# Reading a minibinder interface on an ATP/GTP-binding protein

The binder covers a surface made mostly of β-strands, with a few adjoining loops, on an ATP/GTP-binding protein from Nocardiopsaceae. The sequence shown may be a single domain of that protein.

Target sequence: MGGTAVVGFPLWLWIDAEQWQPRSARVSVRGGSASVTAVPREVSWDMGDGSVIACSGPGTVFDPAVHTPGSDSPDCGHVYRLSSKNRPGGRDTVTATVVWDVSWESSAGQGGQLEPMETSTSRSIEVVEVHSVVVEG

Starting binder, a 65-residue minibinder: MFKIPQKKLLKRLVAAAKAILIELFGADDLDADFDVDVDDIENMDDNDDDDDDDFFEVDGFFASA

The two are predicted to dock like this:
Amino acid sequence: MGGTAVVGFPLWLWIDAEQWQPRSARVSVRGGSASVTAVPREVSWDMGDGSVIACSGPGTVFDPAVHTPGSDSPDCGHVYRLSSKNRPGGRDTVTATVVWDVSWESSAGQGGQLEPMETSTSRSIEVVEVHSVVVEG
Amino acid sequence: MFKIPQKKLLKRLVAAAKAILIELFGADDLDADFDVDVDDIENMDDNDDDDDDDFFEVDGFFASA
């Protein structure tokens, strides 16, 4: 069920941990060089329901061999309280925005901080209510 | 589908590094002398990076909580 969440059940939020690492670029000319490094600091999850969840890391991948179904994420999670039926297309748009702290250093030994950078990706999720099936017996 | 956009980030880092060079060493024509070295990202131009492992996961839920 790609992209379906259930009202009232904890949703574990994560991004690919391989992409949660420092990135850098170095540019050189005949007289000097400058390096700029971005270090991921937090990911902001706009869940499309008015909630914004800030996590200080990439989250934890839910693994049924290790984690109890229905449990809260240890570090990055969300619980929807309303279905997405009233959203355009019947789905909530989830946007993950990584905030990068950016620093620089020159070949002359100068350095400093730049304004943080943000990178974002989005996808849609259907949020459904699950009605109980009462078995009378 | 939740891949951090690495190409956009790297392009911005390169642009920032160029701006620093211009500020520190002058704004002369740097295009002919620019040498750009990005981090060890091997897959910068790989547009076949599939979104399969970028899904946030929902399979751990029970329907009857």
């Amino acid at each position: 069920m790609g992209g379906t969440a259930v009202v009232g059940f904890p949703l574990w939020l994560w991004i690919d941990a391989e992409q949660w690492q420092p990135r850098s670029a170095r540019v050189s000319v005949r007289g000097g060089s400058a390096s700029v490094t971005a270090v991921p600091r937090e990911v902001s999850w706009d869940m499309g329901d008015g909630s914004v969840i800030a996590c200080s890391g990439p989250g934890t991948v839910f693994d049924p061999a290790v984690h109890t179904p229905g449990s809260d994420s240890p570090d990055c999670g969300h619980v929807y309280r309303l279905s997405s039926k009233n959203r355009p297309g019947g789905r909530d748009t989830v946007t993950a925005t990584v905030v990068w702290d950016v620093s620089w250093e020159s070949s002359a030994g100068q350095g400093g901080q730049l304004e943080p950078m943000e990178t974002s990706t989005s996808r849609s999720i259907e949020v459904v209510e699950v009605h109980s099936v009462v078995v009378e017996g | 589908m939740f891949k951090i956009p690495q190409k956009k980030l790297l392009k911005r880092l390169v642009a920032a590094a160029k701006a620093i060079l211009i500020e520190l060493f002058g704004a002369d024509d740097l295009d002919a002398d620019f040498d750009v070295d990005v981090d060890d990202i091997e897959n910068m131009d790989d547009n076949d990076d599939d979104d399969d492992d970028d899904f946030f996961e929902v399979d751990g839920f029970f329907a009857s909580a």

The structures and binding effects here are all inferred by computation, and none has been observed experimentally. Every swap is made in the binder, and each variant is built on and compared with the current lead, initially the starting design.

## Around the binder's short strand

What is the binding outcome of F34→V + V58→T?

Predicted binding is essentially unchanged, so the starting design stays. Binder F34 rests against target V27 and V29, and the smaller valine loses both contacts at no evident cost. Position 58 only grazes the target with either side chain.

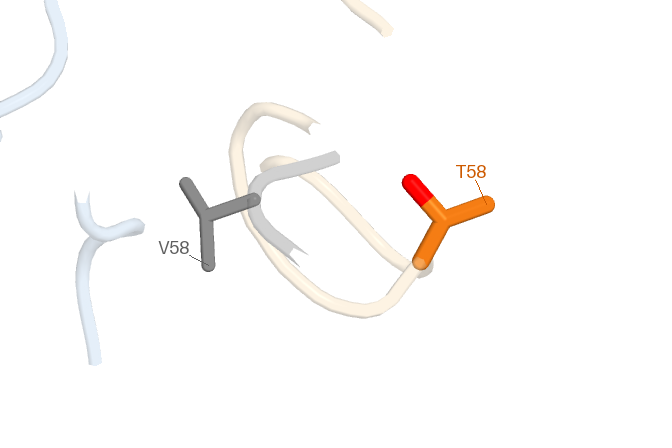
V58→T, with the old binder overlaid on the new pose and no target residue near enough to draw; close-ups show old side chains in gray, new ones in orange and target residues in blue. Each close-up shows one of several predicted models, with close polar atoms joined by dashes; some don't hold up in repeat predictions, and the text doesn't count them.

How does F34→Y + D35→T + V58→A + A65→D alter recognition of the target?

Modelled recognition stays about the same, and nothing is kept. The tyrosine holds target V27 but loses V29. Binder T35 preserves the hydrogen bond to target S28, a backbone pairing that needs no particular side chain. Positions 58 and 65 have little contact to lose.

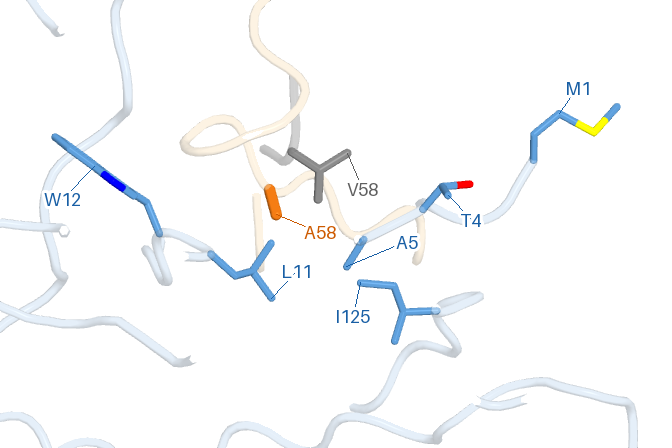
V58→A, with target residues including L11, W12 and I125.

Does L30→E + V38→R disrupt association with the target?

No, association is predicted to be unaffected, and the lead stands. Glutamate gives up the leucine's nonpolar contact with target V29, while the long arginine settles against target A25, which valine only brushed. The changes may offset each other, or both may be minor.

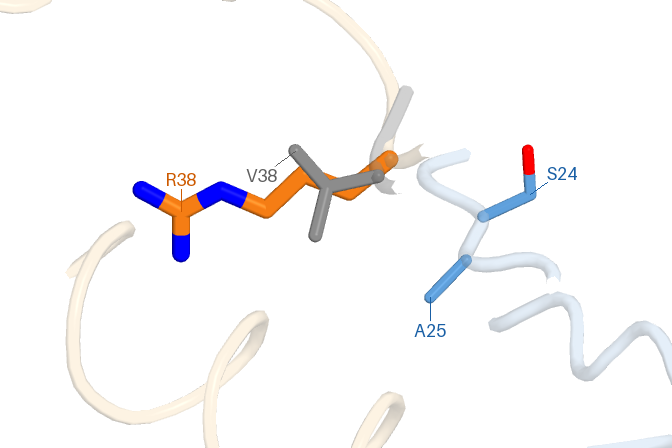
V38→R beside target S24 and A25.

## The N-terminal loop and first helix

Is M1→G + F2→W + L10→I + D29→R worth synthesizing for tighter binding?

Yes, it is predicted to bind better, and it becomes the current lead. Binder F2 sits against target W45, A96 and T121. Tryptophan keeps these, extends to I15, V94, S122 and R123, and forms backbone hydrogen bonds with target W14 and D16. Binder K3 also gains a salt bridge to D16.

The other swapped positions make little or no contact. The larger ring filling a largely nonpolar pocket is therefore the likeliest explanation, though no variant isolates it.

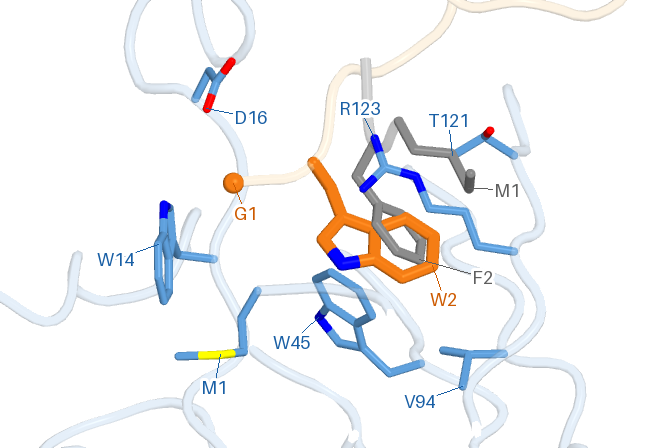
F2→W and M1→G, with target residues including W14, D16, W45, V94, T121 and R123.

Is L13→A + M44→K bad news for binding?

Yes, computed binding is worse, and both swaps are dropped. Binder L13 spans target R23, S24, A38 and M117, whereas alanine reaches only target V36. Shortening this helix side chain probably leaves a gap, although the lysine also forfeits a contact with target E18.

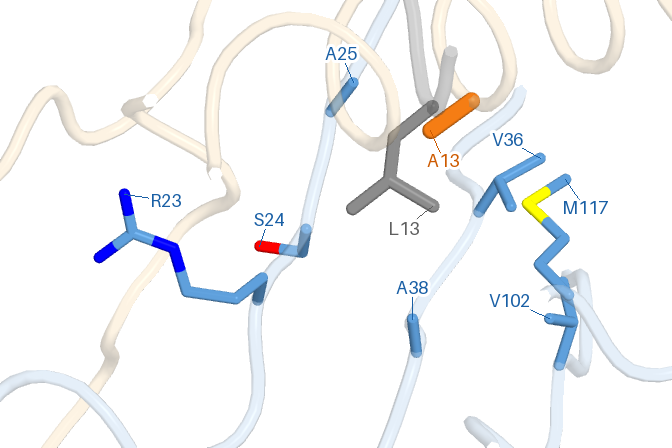
L13→A amid target residues including R23, S24, V36, A38 and M117.

What does K3→H + L24→Q do to binding?

Predicted binding improves, and this variant takes over as the current lead. Glutamine retains the leucine's contacts with target W104 and Q110 and adds a hydrogen bond to S106, so an amide seems to suit this partly polar patch. Histidine stays against target Q19 but loses the salt bridge to D16. Binder I4 also shifts from target V98 toward A96, T119 and S120, so the gain has no single clear source.

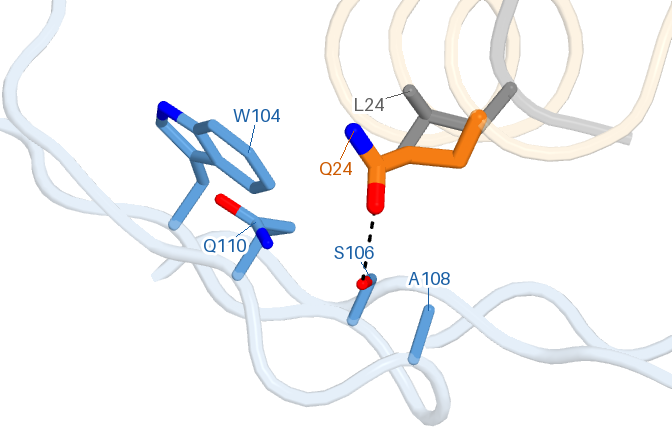
L24→Q with target W104, S106, A108 and Q110.

How does I20→R + S64→D affect recognition?

Recognition is modelled as much the same, and neither swap is adopted. Arginine loses the isoleucine's contact with target A34 but still lies against W104, whose ring can accommodate a long side chain. Position 64 stays clear of the target.

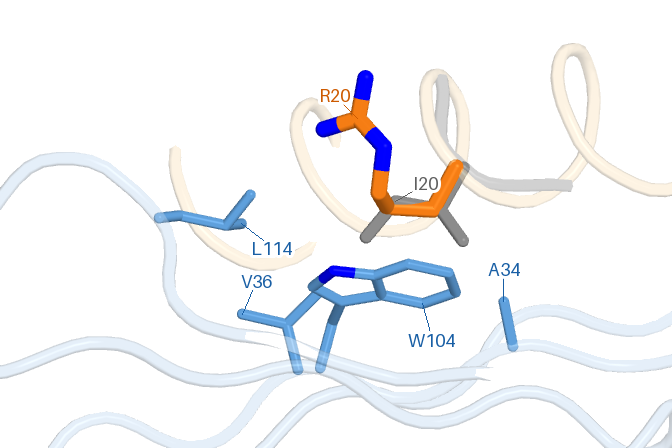
I20→R near target A34, V36, W104 and L114.

Does L13→M + V36→Q disrupt the association?

No, the prediction shows little change, so the lead remains. Methionine keeps target R23, S24, V36 and A38, trading M117 for A25 and T37. Set beside the alanine variant, this suggests that position 13 needs nonpolar bulk more than an exact shape. Binder Q36 makes firmer contact with target V27, without evident benefit.

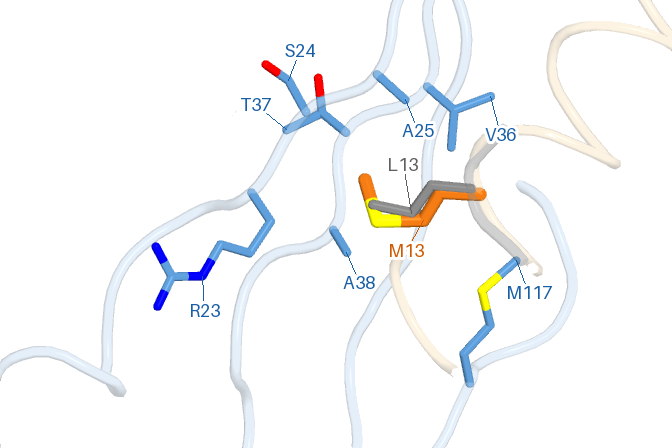
L13→M among target residues including R23, A25, V36, A38 and M117.

Would I4→L + L9→I + L21→S + D35→N be worth making for tighter binding?

No, it is expected to bind worse and is set aside. Binder L4 loses the backbone hydrogen bond to target Q19 and the contacts with A96, T119, S120 and T121, though it gains V98. Binder I9 no longer reaches target R23, and serine only skims the patch where L21 met target V29, S33 and A34. The backbone pairing at position 35 survives. With several sites loosened, no single swap can be blamed.

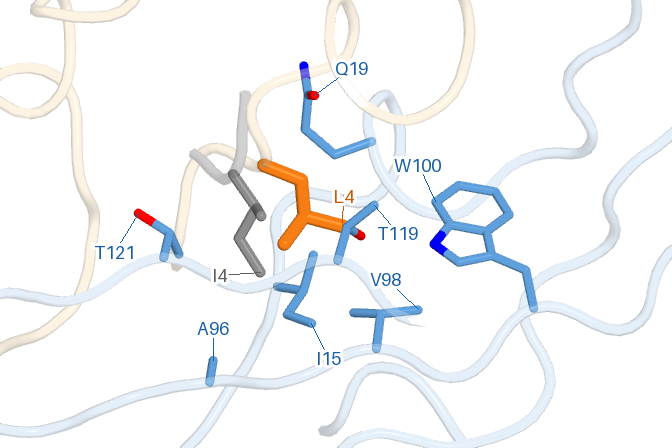
I4→L with target residues including I15, Q19, A96, V98 and T121.

## Both helices and the loops beyond

Might I20→R + L21→A + A32→E + D35→V be bad news for binding?

No, the prediction is good news: binding improves, and all four swaps enter the current lead. Where alanine made no contact, binder E32 forms a salt bridge with target R30. Binder A21 meets target V27 instead of V29, S33 and A34, while binder F25 picks up V29 and S33. Binder R20 still lies on target W104, and V35 still pairs with target S28.

Since I20→R made little difference in an earlier pairing, the salt bridge and the repacked helix end are plausible contributors.

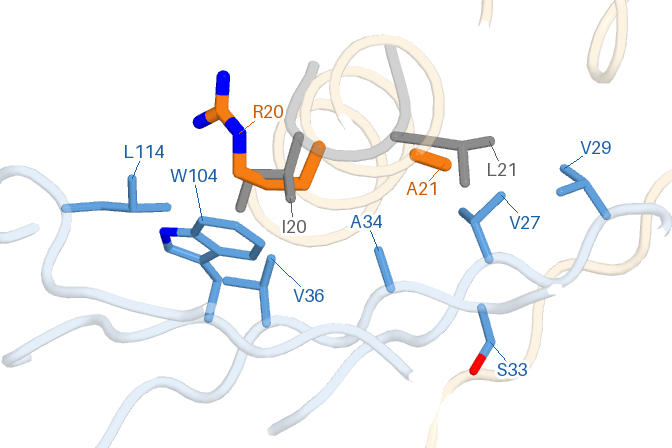
L21→A and I20→R, with target residues including V27, V29, A34 and W104.

What is the outcome of L9→R + E32→A + V36→W + V58→N?

Predicted binding is far worse, and the variant is discarded. Binder L9 nestles among target R23, W100, M117 and T119. Arginine loses T119 and brings a positive charge close to R23, and binder Q6 loses its hydrogen bonds to target R23 and Q19. E32→A also removes the salt bridge to target R30.

Repulsion and lost polar contacts probably add up, and the new tryptophan's contact with target V27 does not compensate. Position 58 remains out of contact.

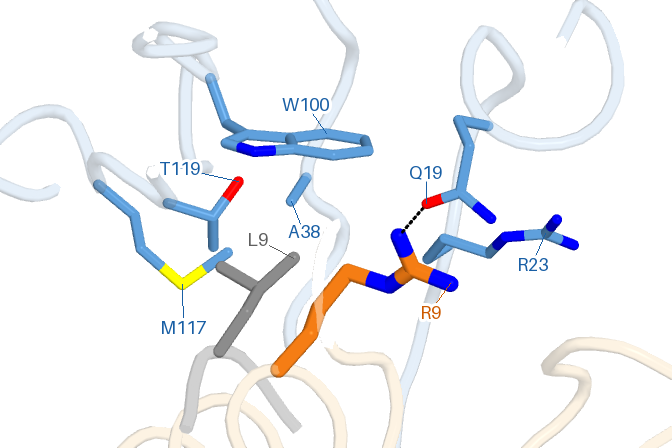
L9→R with target residues including Q19, R23, W100, M117 and T119.

How does D54→E + F61→L change recognition?

Computed recognition hardly changes, and the lead is retained. Position 54 has no lasting contact either way. Binder L61 loses the phenylalanine's contact with target L11, suggesting that this part of the tail contributes little.

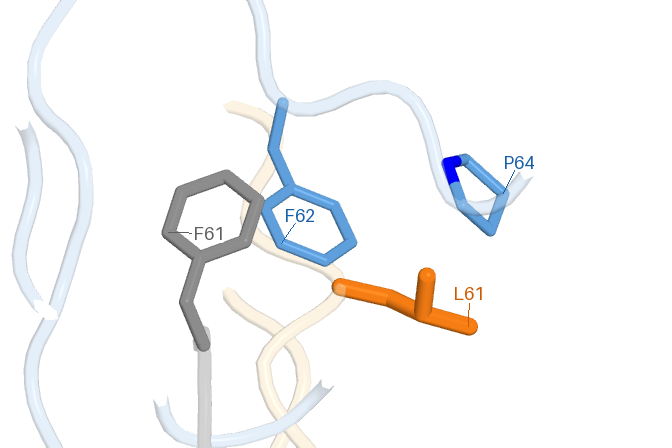
F61→L, with the old binder overlaid on the new pose, near target F62 and P64.

Does R20→M + F56→L disrupt association?

No, modelled association is about the same, and neither swap is kept. Methionine lies against target W104 as arginine and isoleucine do, so charge seems unimportant here. Position 56 is off the target before and after.

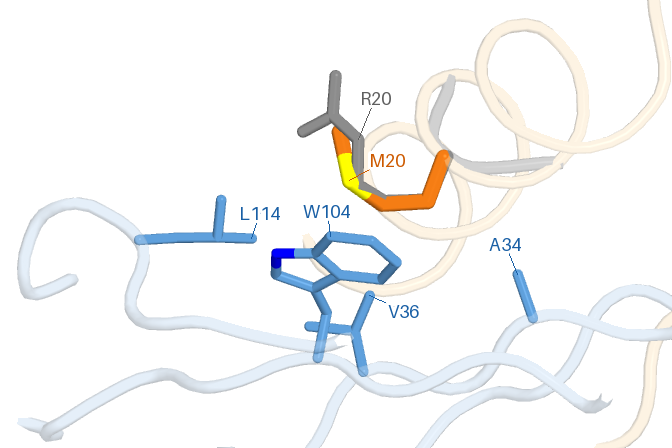
R20→M near target A34, V36, W104 and L114.

Is R12→Y + A63→R worth synthesizing if tighter binding is the goal?

Probably not, as predicted binding looks unchanged, and the lead stays. Tyrosine adds target V102 to the existing M117 contact, but binder Q6 loses its hold on target W100 and the Q19 backbone. Binder R63 merely brushes target W14. The gains and losses may cancel.

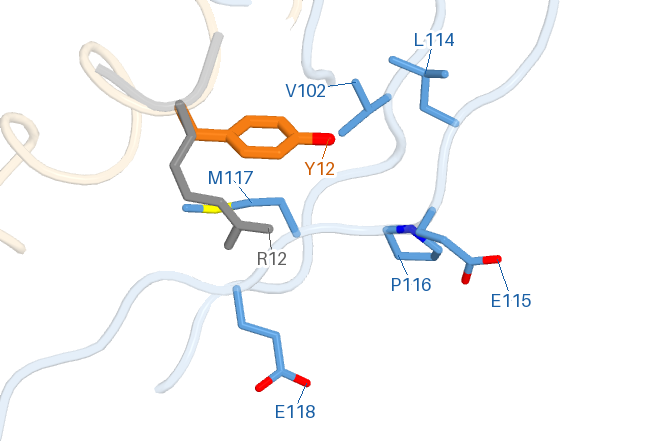
R12→Y with target residues including V102, L114 and M117.

Does E32→N + D39→R spell bad news for binding?

Yes, binding is predicted to weaken, so both swaps are rejected. Neutral asparagine loses the salt bridge to target R30. Binder R39 loses the backbone pairing with target S24, just past the end of the binder's strand. Either loss could matter, and both swaps remove negative charge facing a target strand flanked by arginines.

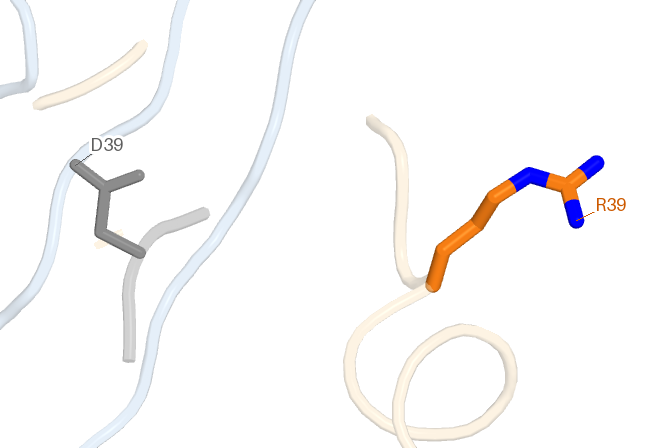
D39→R, with the old binder overlaid on the new pose and no target residue close enough to draw.

How does binding fare with I4→V + A63→M?

Predicted binding is about level, and the lead holds. Valine trades target I15 and A96 for V98 but keeps T119, S120, T121 and the backbone hydrogen bond to Q19. The earlier leucine lost that set, which hints that branching next to the backbone suits position 4. Binder M63 does not engage the target.

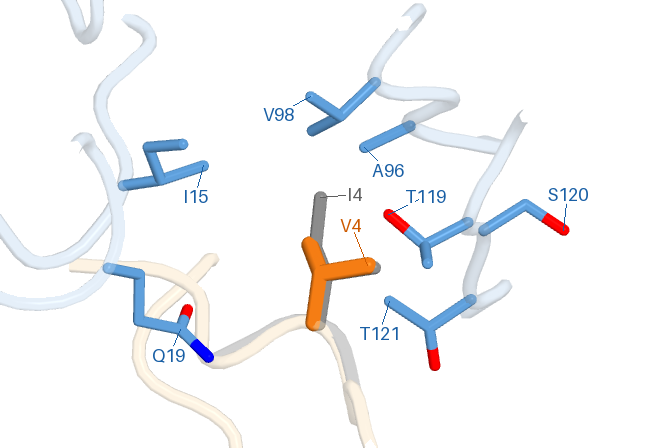
I4→V among target residues including I15, Q19, V98, T119 and T121.

What does L30→I + D33→G do to recognition?

Modelled recognition improves, making this the current lead. Isoleucine keeps the leucine's contact with target V29, and glycine comes lightly against target S28 and V29, where the aspartate had no stable contact. Binder F34 moves from V29 to V27, and binder D39 adds a hydrogen bond to the target S24 backbone. Glycine may ease the turn into the strand, but these small shifts do not clearly explain the gain.

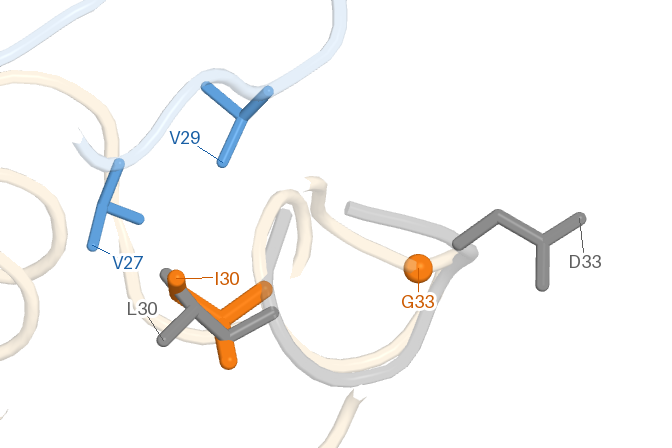
L30→I and D33→G beside target V27 and V29.

Does A16→K + R20→A + R29→Y + F34→Y disrupt association?

Yes, predicted association is severely disrupted, and none of the swaps is kept. Binder A16 fits against target V36, and lysine pushes a long, charged side chain toward the nonpolar L114 and M117 as well. In the lead, binder R29 now hydrogen-bonds to the backbone of target R30, despite their like charges, and tyrosine loses that bond.

Binder A20 still meets target W104 and Y34 still meets V27. A poorly accommodated lysine and the lost bond are plausible causes, but their shares are unknown.

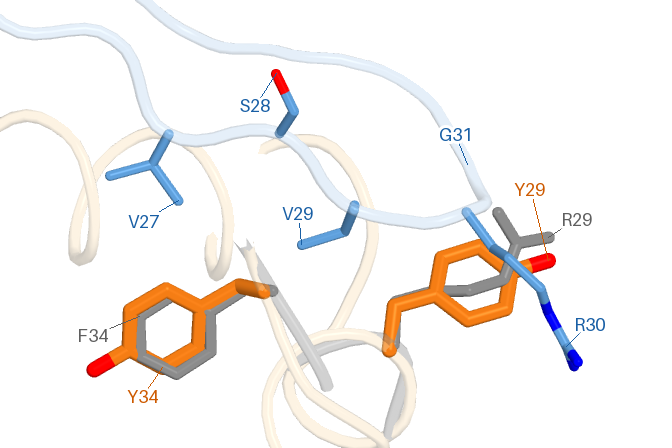
R29→Y and F34→Y along target V27, S28, V29, R30 and G31.

Is D48→A + D49→V worth making for tighter binding?

Probably not, since computed binding is much the same, and the lead is unchanged. Both positions lie in the binder's acidic loop and make no sustained target contact, whether charged or nonpolar.

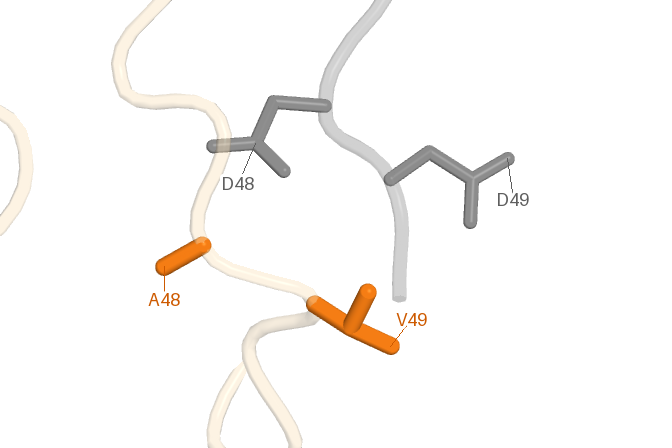
D48→A and D49→V, with the old binder overlaid on the new pose and no target residue within drawing range.

## The interface as a whole

The best design overall is the lead that took up L30→I + D33→G. It also carries M1→G + F2→W + L10→I + D29→R, then K3→H + L24→Q, then I20→R + L21→A + A32→E + D35→V. It is predicted to bind far better than the start, with a confidently modelled interface.

Final sequence: GWHIPQKKLIKRLVAAAKARAIEQFGADRIDEGFVVDVDDIENMDDNDDDDDDDFFEVDGFFASA

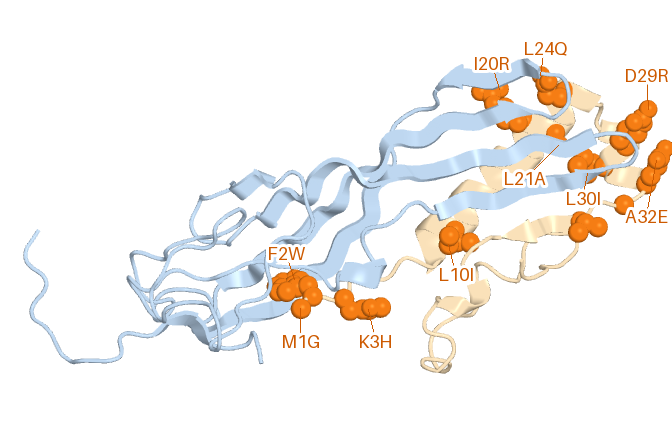
The whole final complex, with the target in pale blue, the binder in pale orange and side chains that differ from the start as orange spheres.

Because swaps came in groups, the preferences at single positions are inferences. At the binder's N-terminus, the predictions favor tryptophan at position 2, against target W45, V94 and A96, and isoleucine or valine at 4. Along the first helix they favor leucine at 9, leucine or methionine at 13, and alanine at 16 and 21. Position 20 accepts several sizeable side chains against target W104, and glutamine at 24 offers a hydrogen bond to target S106.

Near target V29 and R30, the favored binder has F25, R29, I30, an acidic residue at 32 and glycine at 33. Its positions 35, 37 and 39 pair by backbone with target S28, R26 and S24, and the side chain at 35 can vary.

The predictions argue against positive charge at binder positions 9, 16 and 39, a small side chain at 13, and losing the salt bridge to target R30. Swaps in the binder's C-terminal tail show little predicted effect.